# Mutations in a minibinder against a DUF2383 domain-containing protein

The target was a DUF2383 domain-containing protein.

Target sequence: MNHINQTNSECIDVCNELLRGERSAVEAYDIAIKKFSDEPKLNELSNIRNEHAVAIGILEVNIRSMRGEPDDDSGAWGTTVKMIQHTASFFGAESAIEALQNGEKHGVDLYTKALSDGHVLPECKEMIRAELLPRVNRHIVTLERLEELVD

Starting binder sequence: MKKLFKLIDEEFPDEEVRKKAKEGVERVFALLSEEEREKLENADVEVVEDDGPFFNLKKDGLKLAIYFDDDANFTAMIKRPGKKAHMIFMN

All structures and outcomes were computed predictions, with nothing measured in the laboratory.

## E to D at position 41, H to M at 86, M to F at 90

The binder's helical E41 lay outside the interface, its H86 rested against target E98, and its loop residue M90 met target N102. With these mutations, predicted affinity fell sharply from the starting baseline. None of the new residues held a steady contact, and binder K84 lost its hydrogen bond to target E147. These losses may have mattered, but no single mutation could be blamed.

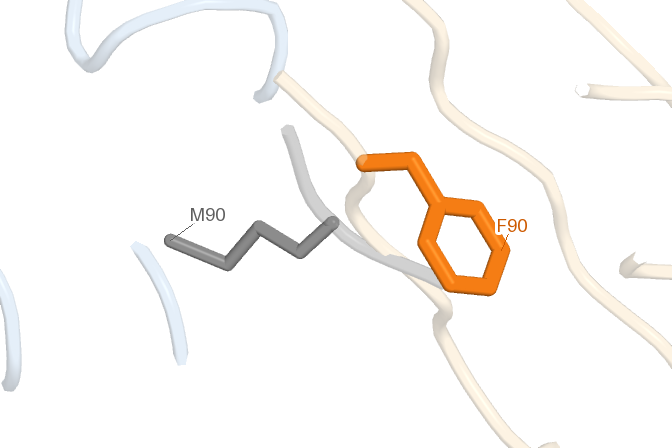
Binder M to F at position 90, with the old binder overlaid on the new pose, old side chain gray and new orange; target residues, blue in close-ups, are too distant to appear. The close-ups each come from a single predicted structure, whose polar contacts are dashed; the description keeps to bonds found in a majority of the models.

## P to V at position 53, L to M at 57, M to F at 90

On the binder's second strand, P53 had no steady partner and L57 grazed target F90, while loop residue M90 met target N102. In predicted binding, this variant was an improvement, and it became the baseline. The new residues added no contacts, but binder T75 formed hydrogen bonds to target T80 and binder N73 reached target A76. The benefit was probably indirect, through better seating of the fourth strand.

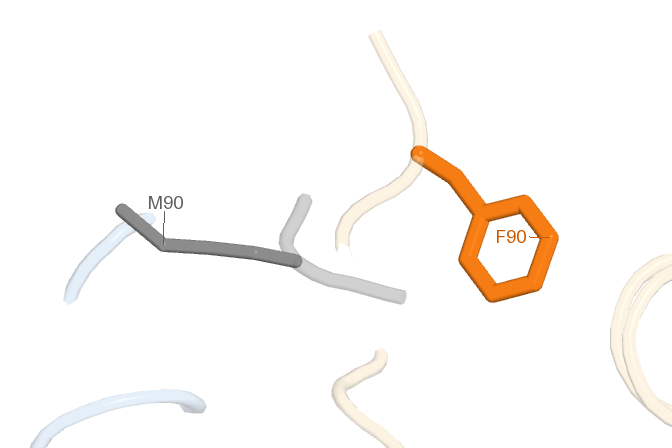
Binder M to F at position 90, with the old binder overlaid on the new pose and no target residue near enough to draw.

## N to S at position 56, Y to E at 67, F to Y at 74

In the binder's sheet, N56 hydrogen-bonded to target H86 and touched target F90, Y67 lay against target T79 and K82, and F74 brushed T79. The variant was predicted to bind less strongly than the baseline. Binder S56 lost the bond to H86, and although E67 formed one, it left T79. Binder D50 also lost its salt bridge to target K82, suggesting that the smaller side chains supported this region less well.

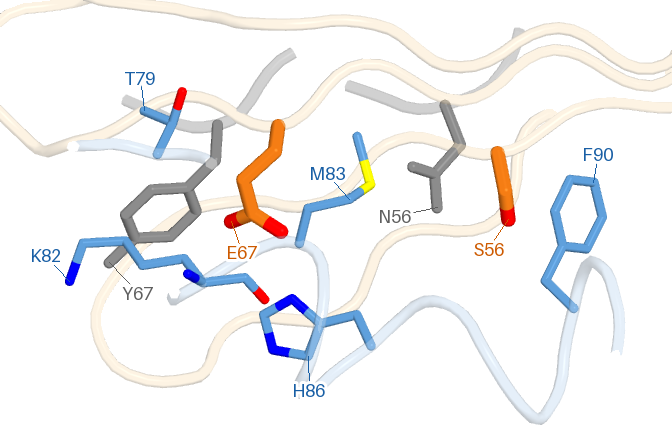
Binder Y to E at position 67 and N to S at 56, with target T79, K82, M83, H86 and F90.

## N to V at position 56, L to S at 64, F to L at 89

Binder N56 bonded to target H86, L64 skimmed target F90 and F91, and F89, on the fifth strand, covered target N102, G103 and H106. Modelled binding deteriorated relative to the baseline. Binder V56 could offer no side-chain hydrogen bond, and L89 met target T80 and H106 but left N102 and G103. Leucine probably filled that surface less well than a flat ring, while serine may have weakened the third strand.

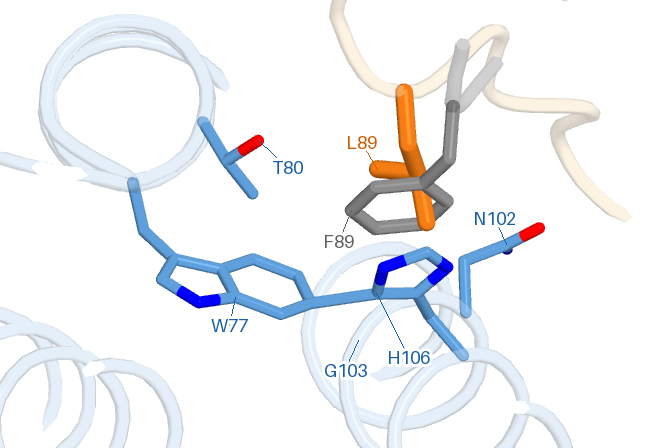
Binder F to L at position 89, with target W77, T80, N102, G103 and H106.

## N to L at position 56, T to F at 75, F to Y at 89

Binder T75, on the fourth strand, hydrogen-bonded to target T79 and T80, while N56 bonded to target H86 and F89 covered target N102, G103 and H106. Once mutated, the binder was expected to hold the target far more loosely than the baseline did. Its L56 and F75 kept some nonpolar contact but lost the hydrogen bonds, and Y89 only grazed N102. Added bulk apparently could not replace well-placed polar groups, and the tyrosine hydroxyl may have fitted poorly.

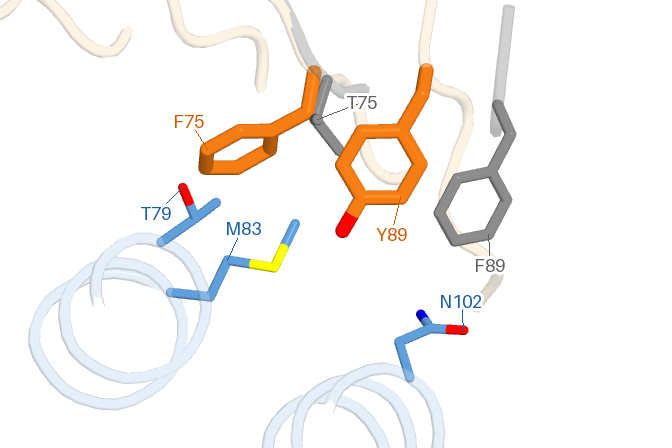
Binder T to F at position 75 and F to Y at 89, with target T79, M83 and N102 and the old binder overlaid on the new pose.

## K to Y at position 63, I to L at 66, A to I at 76

Binder K63, on the third strand, lay along target F90 and F91 and bonded to the backbone of that F90. Binder I66 and A76 made only glancing contact with target M83. The computed effect on binding was strongly unfavorable against the baseline. Binder Y63 kept the aromatic neighbors but lost the bond, L66 lost contact, I76 remained marginal, and T75 released target T80. Lysine probably suited this site by pairing a nonpolar stem with a hydrogen-bonding tip.

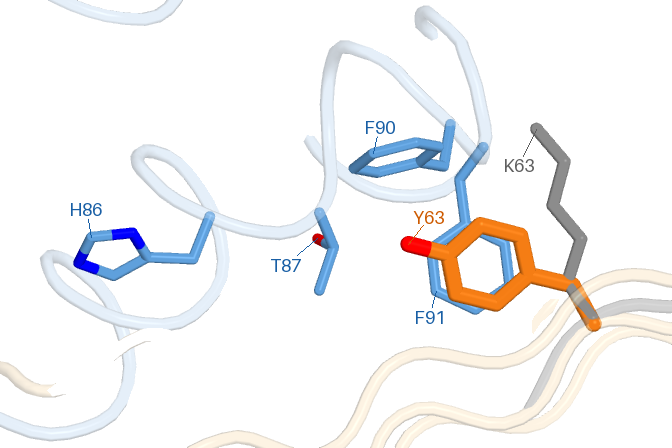
Binder K to Y at position 63, with target H86, T87, F90 and F91 and the old binder overlaid on the new pose.

## D to P at position 50, F to R at 74, A to S at 85

In the binder's loops, D50 formed a salt bridge with target K82 and the backbone of A85 bonded to target E98, while strand residue F74 brushed target T79. Predicted affinity dropped far below the baseline. Binder P50 touched target H86 instead, R74 had no steady partner, and S85 bonded to target E94 and S95. These new bonds apparently did not offset the loss of the charge pair and of the bond from binder N56 to target H86.

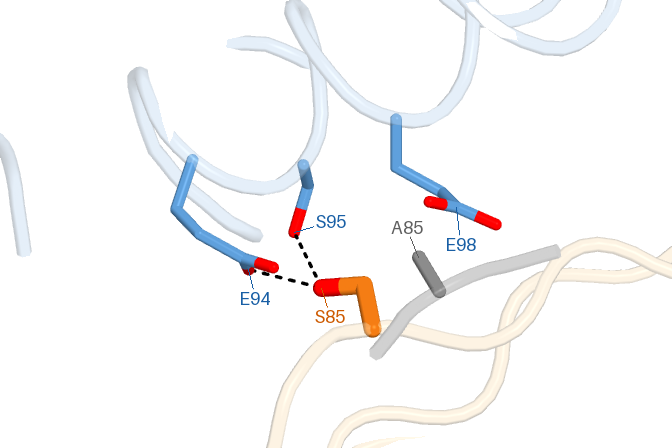
Binder A to S at position 85, with target E94, S95 and E98.

## F to Y at position 54, Y to D at 67, K to Q at 79

On the binder's strands, F54 spanned target K82, M83 and H86, Y67 met target T79 and K82, and K79 touched target F91. For predicted binding, this was a large step backward from the baseline. Binder Y54 bonded to the K82 backbone but left M83, D67 touched only M83, and Q79 stayed against F91. Binder D50 and D51 lost their salt bridges to K82, which the original rings may have helped to position.

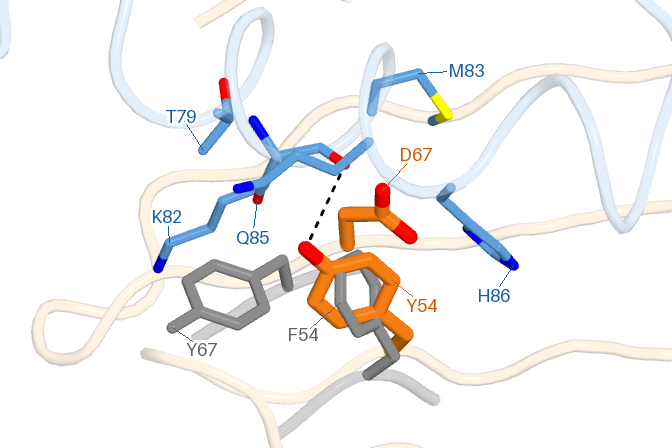
Binder F to Y at position 54 and Y to D at 67, with target T79, K82, M83, Q85 and H86.

## A to D at position 65, N to T at 73, I to L at 78

In the binder's sheet, A65 nestled against target M83, F90 and F91, N73 met target A76, and I78 grazed target F91. The variant was predicted to bind much less strongly than the baseline. Binder D65 bonded to target H86, which binder N56 released, while T73 only brushed target T79 and L78 lost contact. Burying a carboxylate beside the target's phenylalanines was a plausible cost, since it must shed water to sit there.

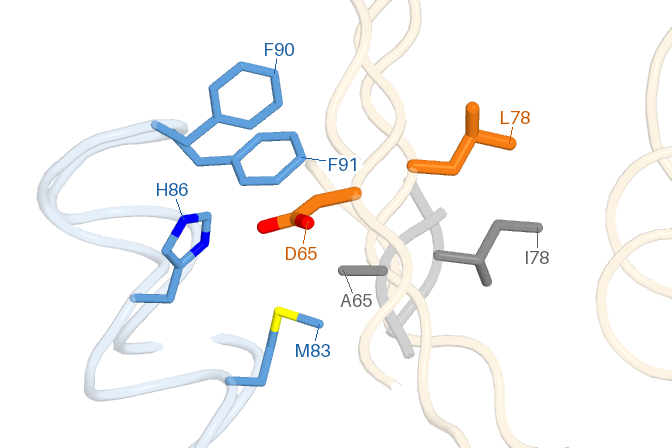
Binder A to D at position 65 and I to L at 78, with target M83, H86, F90 and F91.

## M to W at position 57, A to H at 85, M to I at 87

Binder M57 skimmed target F90, A85 bonded to target E98, and M87 reached from the fifth strand among target T80, M83, I84, A99 and N102. Modelled binding deteriorated greatly against the baseline. Binder W57 remained marginal, H85 moved to target E147, and I87 had no steady contact. Branched isoleucine probably could not follow flexible methionine into this recess.

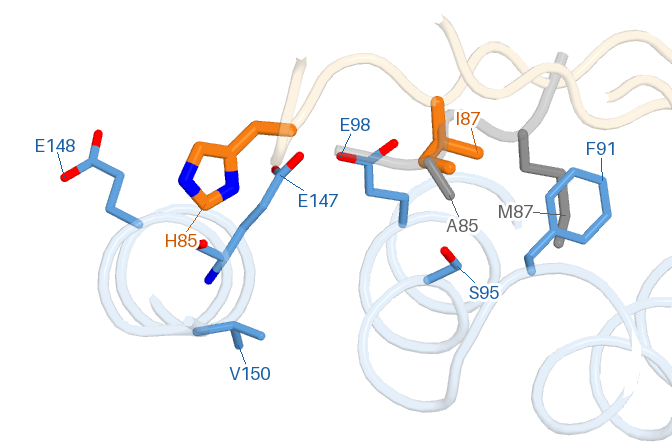
Binder M to I at position 87 and A to H at 85, with target F91, S95, E98, E147, E148 and V150 and the old binder overlaid on the new pose.

## K to A at position 59, F to Y at 74, H to M at 86

On the binder's strands, K59 had no steady partner, F74 brushed target T79, and H86 grazed target N102. With these mutations, the binder was expected to hold the target more tightly, and the variant became the baseline. The mutated positions gained no contacts. However, binder K79 formed a salt bridge with target E98, A85 bonded to target N102, and binder F90 reached target A76, suggesting a favorable adjustment of neighboring residues.

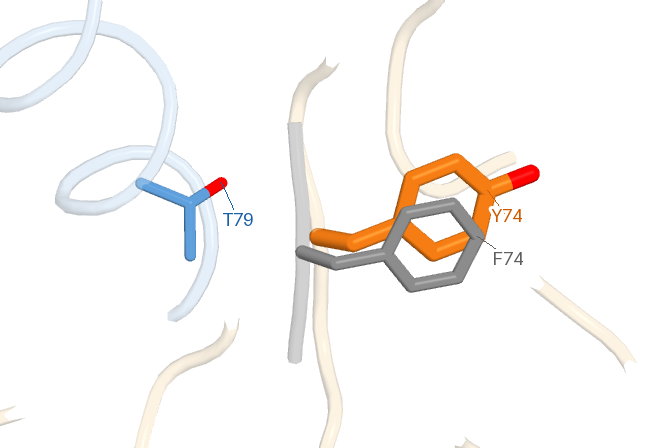
Binder F to Y at position 74, with target T79.

## I to V at position 8, E to D at 41, A to G at 72

The binder's helical I8 and E41 and strand residue A72 all lacked steady target contact. The computed effect on binding was favorable, and this variant replaced the baseline. The shorter residues also stayed clear of the target, and a new hydrogen bond from binder N91 to target H106 only partly explained the gain. Every mutation of the unsuccessful first variant had now been adopted, so their effects evidently depended on context.

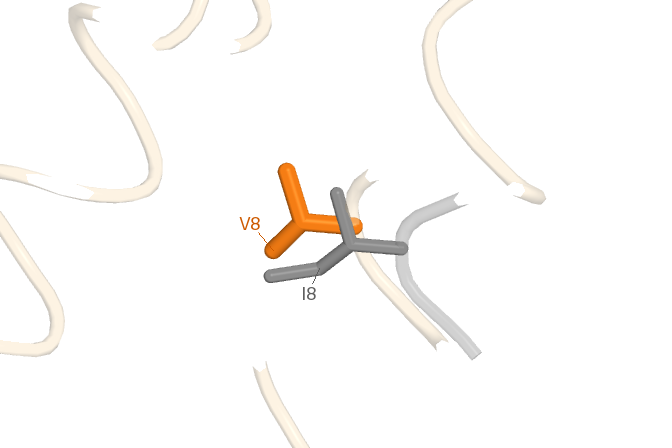
Binder I to V at position 8, with no target residue near enough to draw.

## L to E at position 64, Y to R at 74, F to L at 89

Binder L64 skimmed target F90 and F91, the backbone of Y74 bonded to target T79, and F89 covered target W77, T80, N102, G103 and H106. Predicted affinity fell steeply from the baseline. Binder E64 remained marginal, R74 lost the bond, and L89 only brushed T79 and T80. As in the earlier leucine variant, removing the ring probably left this surface poorly filled.

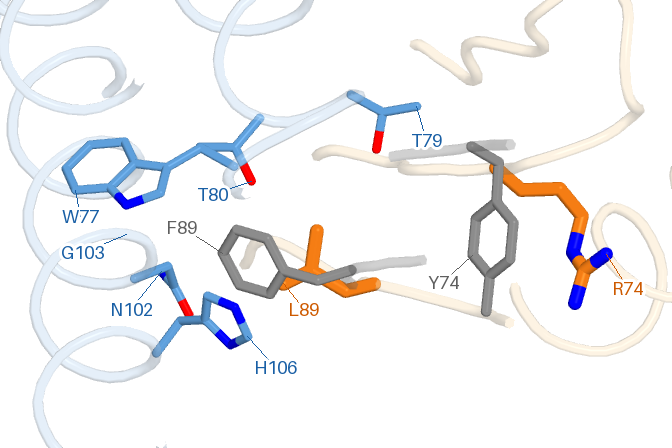
Binder F to L at position 89 and Y to R at 74, with target W77, T79, T80, N102, G103 and H106.

## D to N at position 50, F to W at 54, F to M at 90

Binder D50 paired with target K82, F54 spanned target K82, M83 and H86, and binder F90 rested on target A76 and W77. In predicted binding, the variant was a major setback from the baseline. The pose shifted, and although binder W54 kept the same partners, N50 and M90 had none. The lost charge, the lost ring and the bulkier tryptophan could each have contributed.

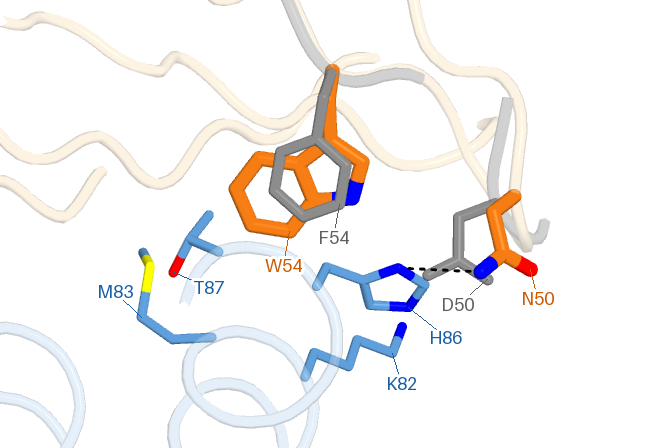
Binder F to W at position 54 and D to N at 50, with target K82, M83, H86 and T87 and the old binder overlaid on the new pose.

## D to P at position 50, K to L at 63, K to D at 79

Binder D50 and K79 formed salt bridges with target K82 and E98, respectively, and K63 bonded to the backbone of target F90. The variant was predicted to bind far less strongly than the baseline. All these polar links disappeared, although binder L63 and D79 still touched target F91. Binder D79 also lay near target E94, probably adding repulsion between like charges.

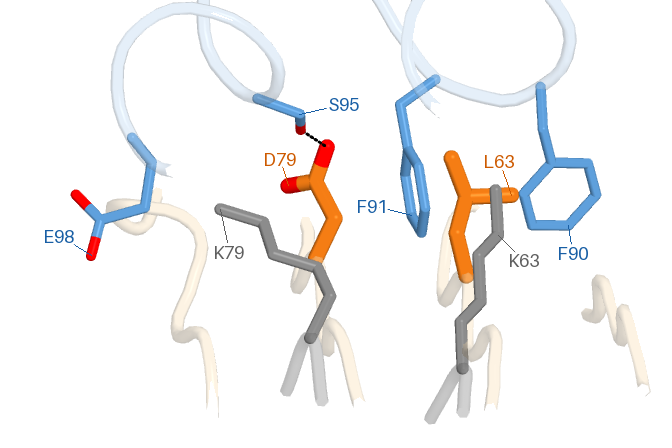
Binder K to L at position 63 and K to D at 79, with target F90, F91, S95 and E98.

## The final design

The best design was the twelfth variant, which had a confidently modelled interface and was predicted to bind far better than the start. It carried V8, D41, V53, M57, A59, G72, Y74, M86 and F90.

Final binder sequence: MKKLFKLVDEEFPDEEVRKKAKEGVERVFALLSEEEREKLDNADVEVVEDDGVFFNMKADGLKLAIYFDDDGNYTAMIKRPGKKAMMIFFN

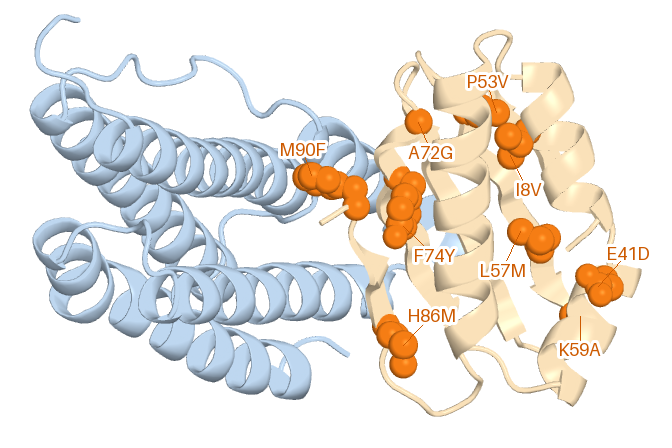
The final complex, with the target pale blue, the binder pale orange and side chains that differ from the start as orange spheres.

## What the predictions favored

The predictions favored a sheet laid across the target's helices, although grouped mutations left individual preferences as inferences. The nonpolar surface around target M83, F90, F91 and A99 suited the binder's F54, small A65, and flexible M77 and M87. Phenylalanines at binder positions 89 and 90 covered the region around target W77, and binder Y67 lay against target T79 and K82.

Polar partners surrounded this core. Target K82 was matched by the binder's acidic D50 and D51, and target E98 and E147 by its basic K79 and K84. Binder N56, K63 and T75 hydrogen-bonded to target H86, the backbone of target F90, and target T79 and T80, respectively.

Variants fared worse when they removed these charges or hydrogen bonds, placed an acid at binder position 65 or 79, or replaced binder F54, Y67, M87 or F89. The predicted gains came from keeping these residues while mutating positions at the edge of the interface or beyond it.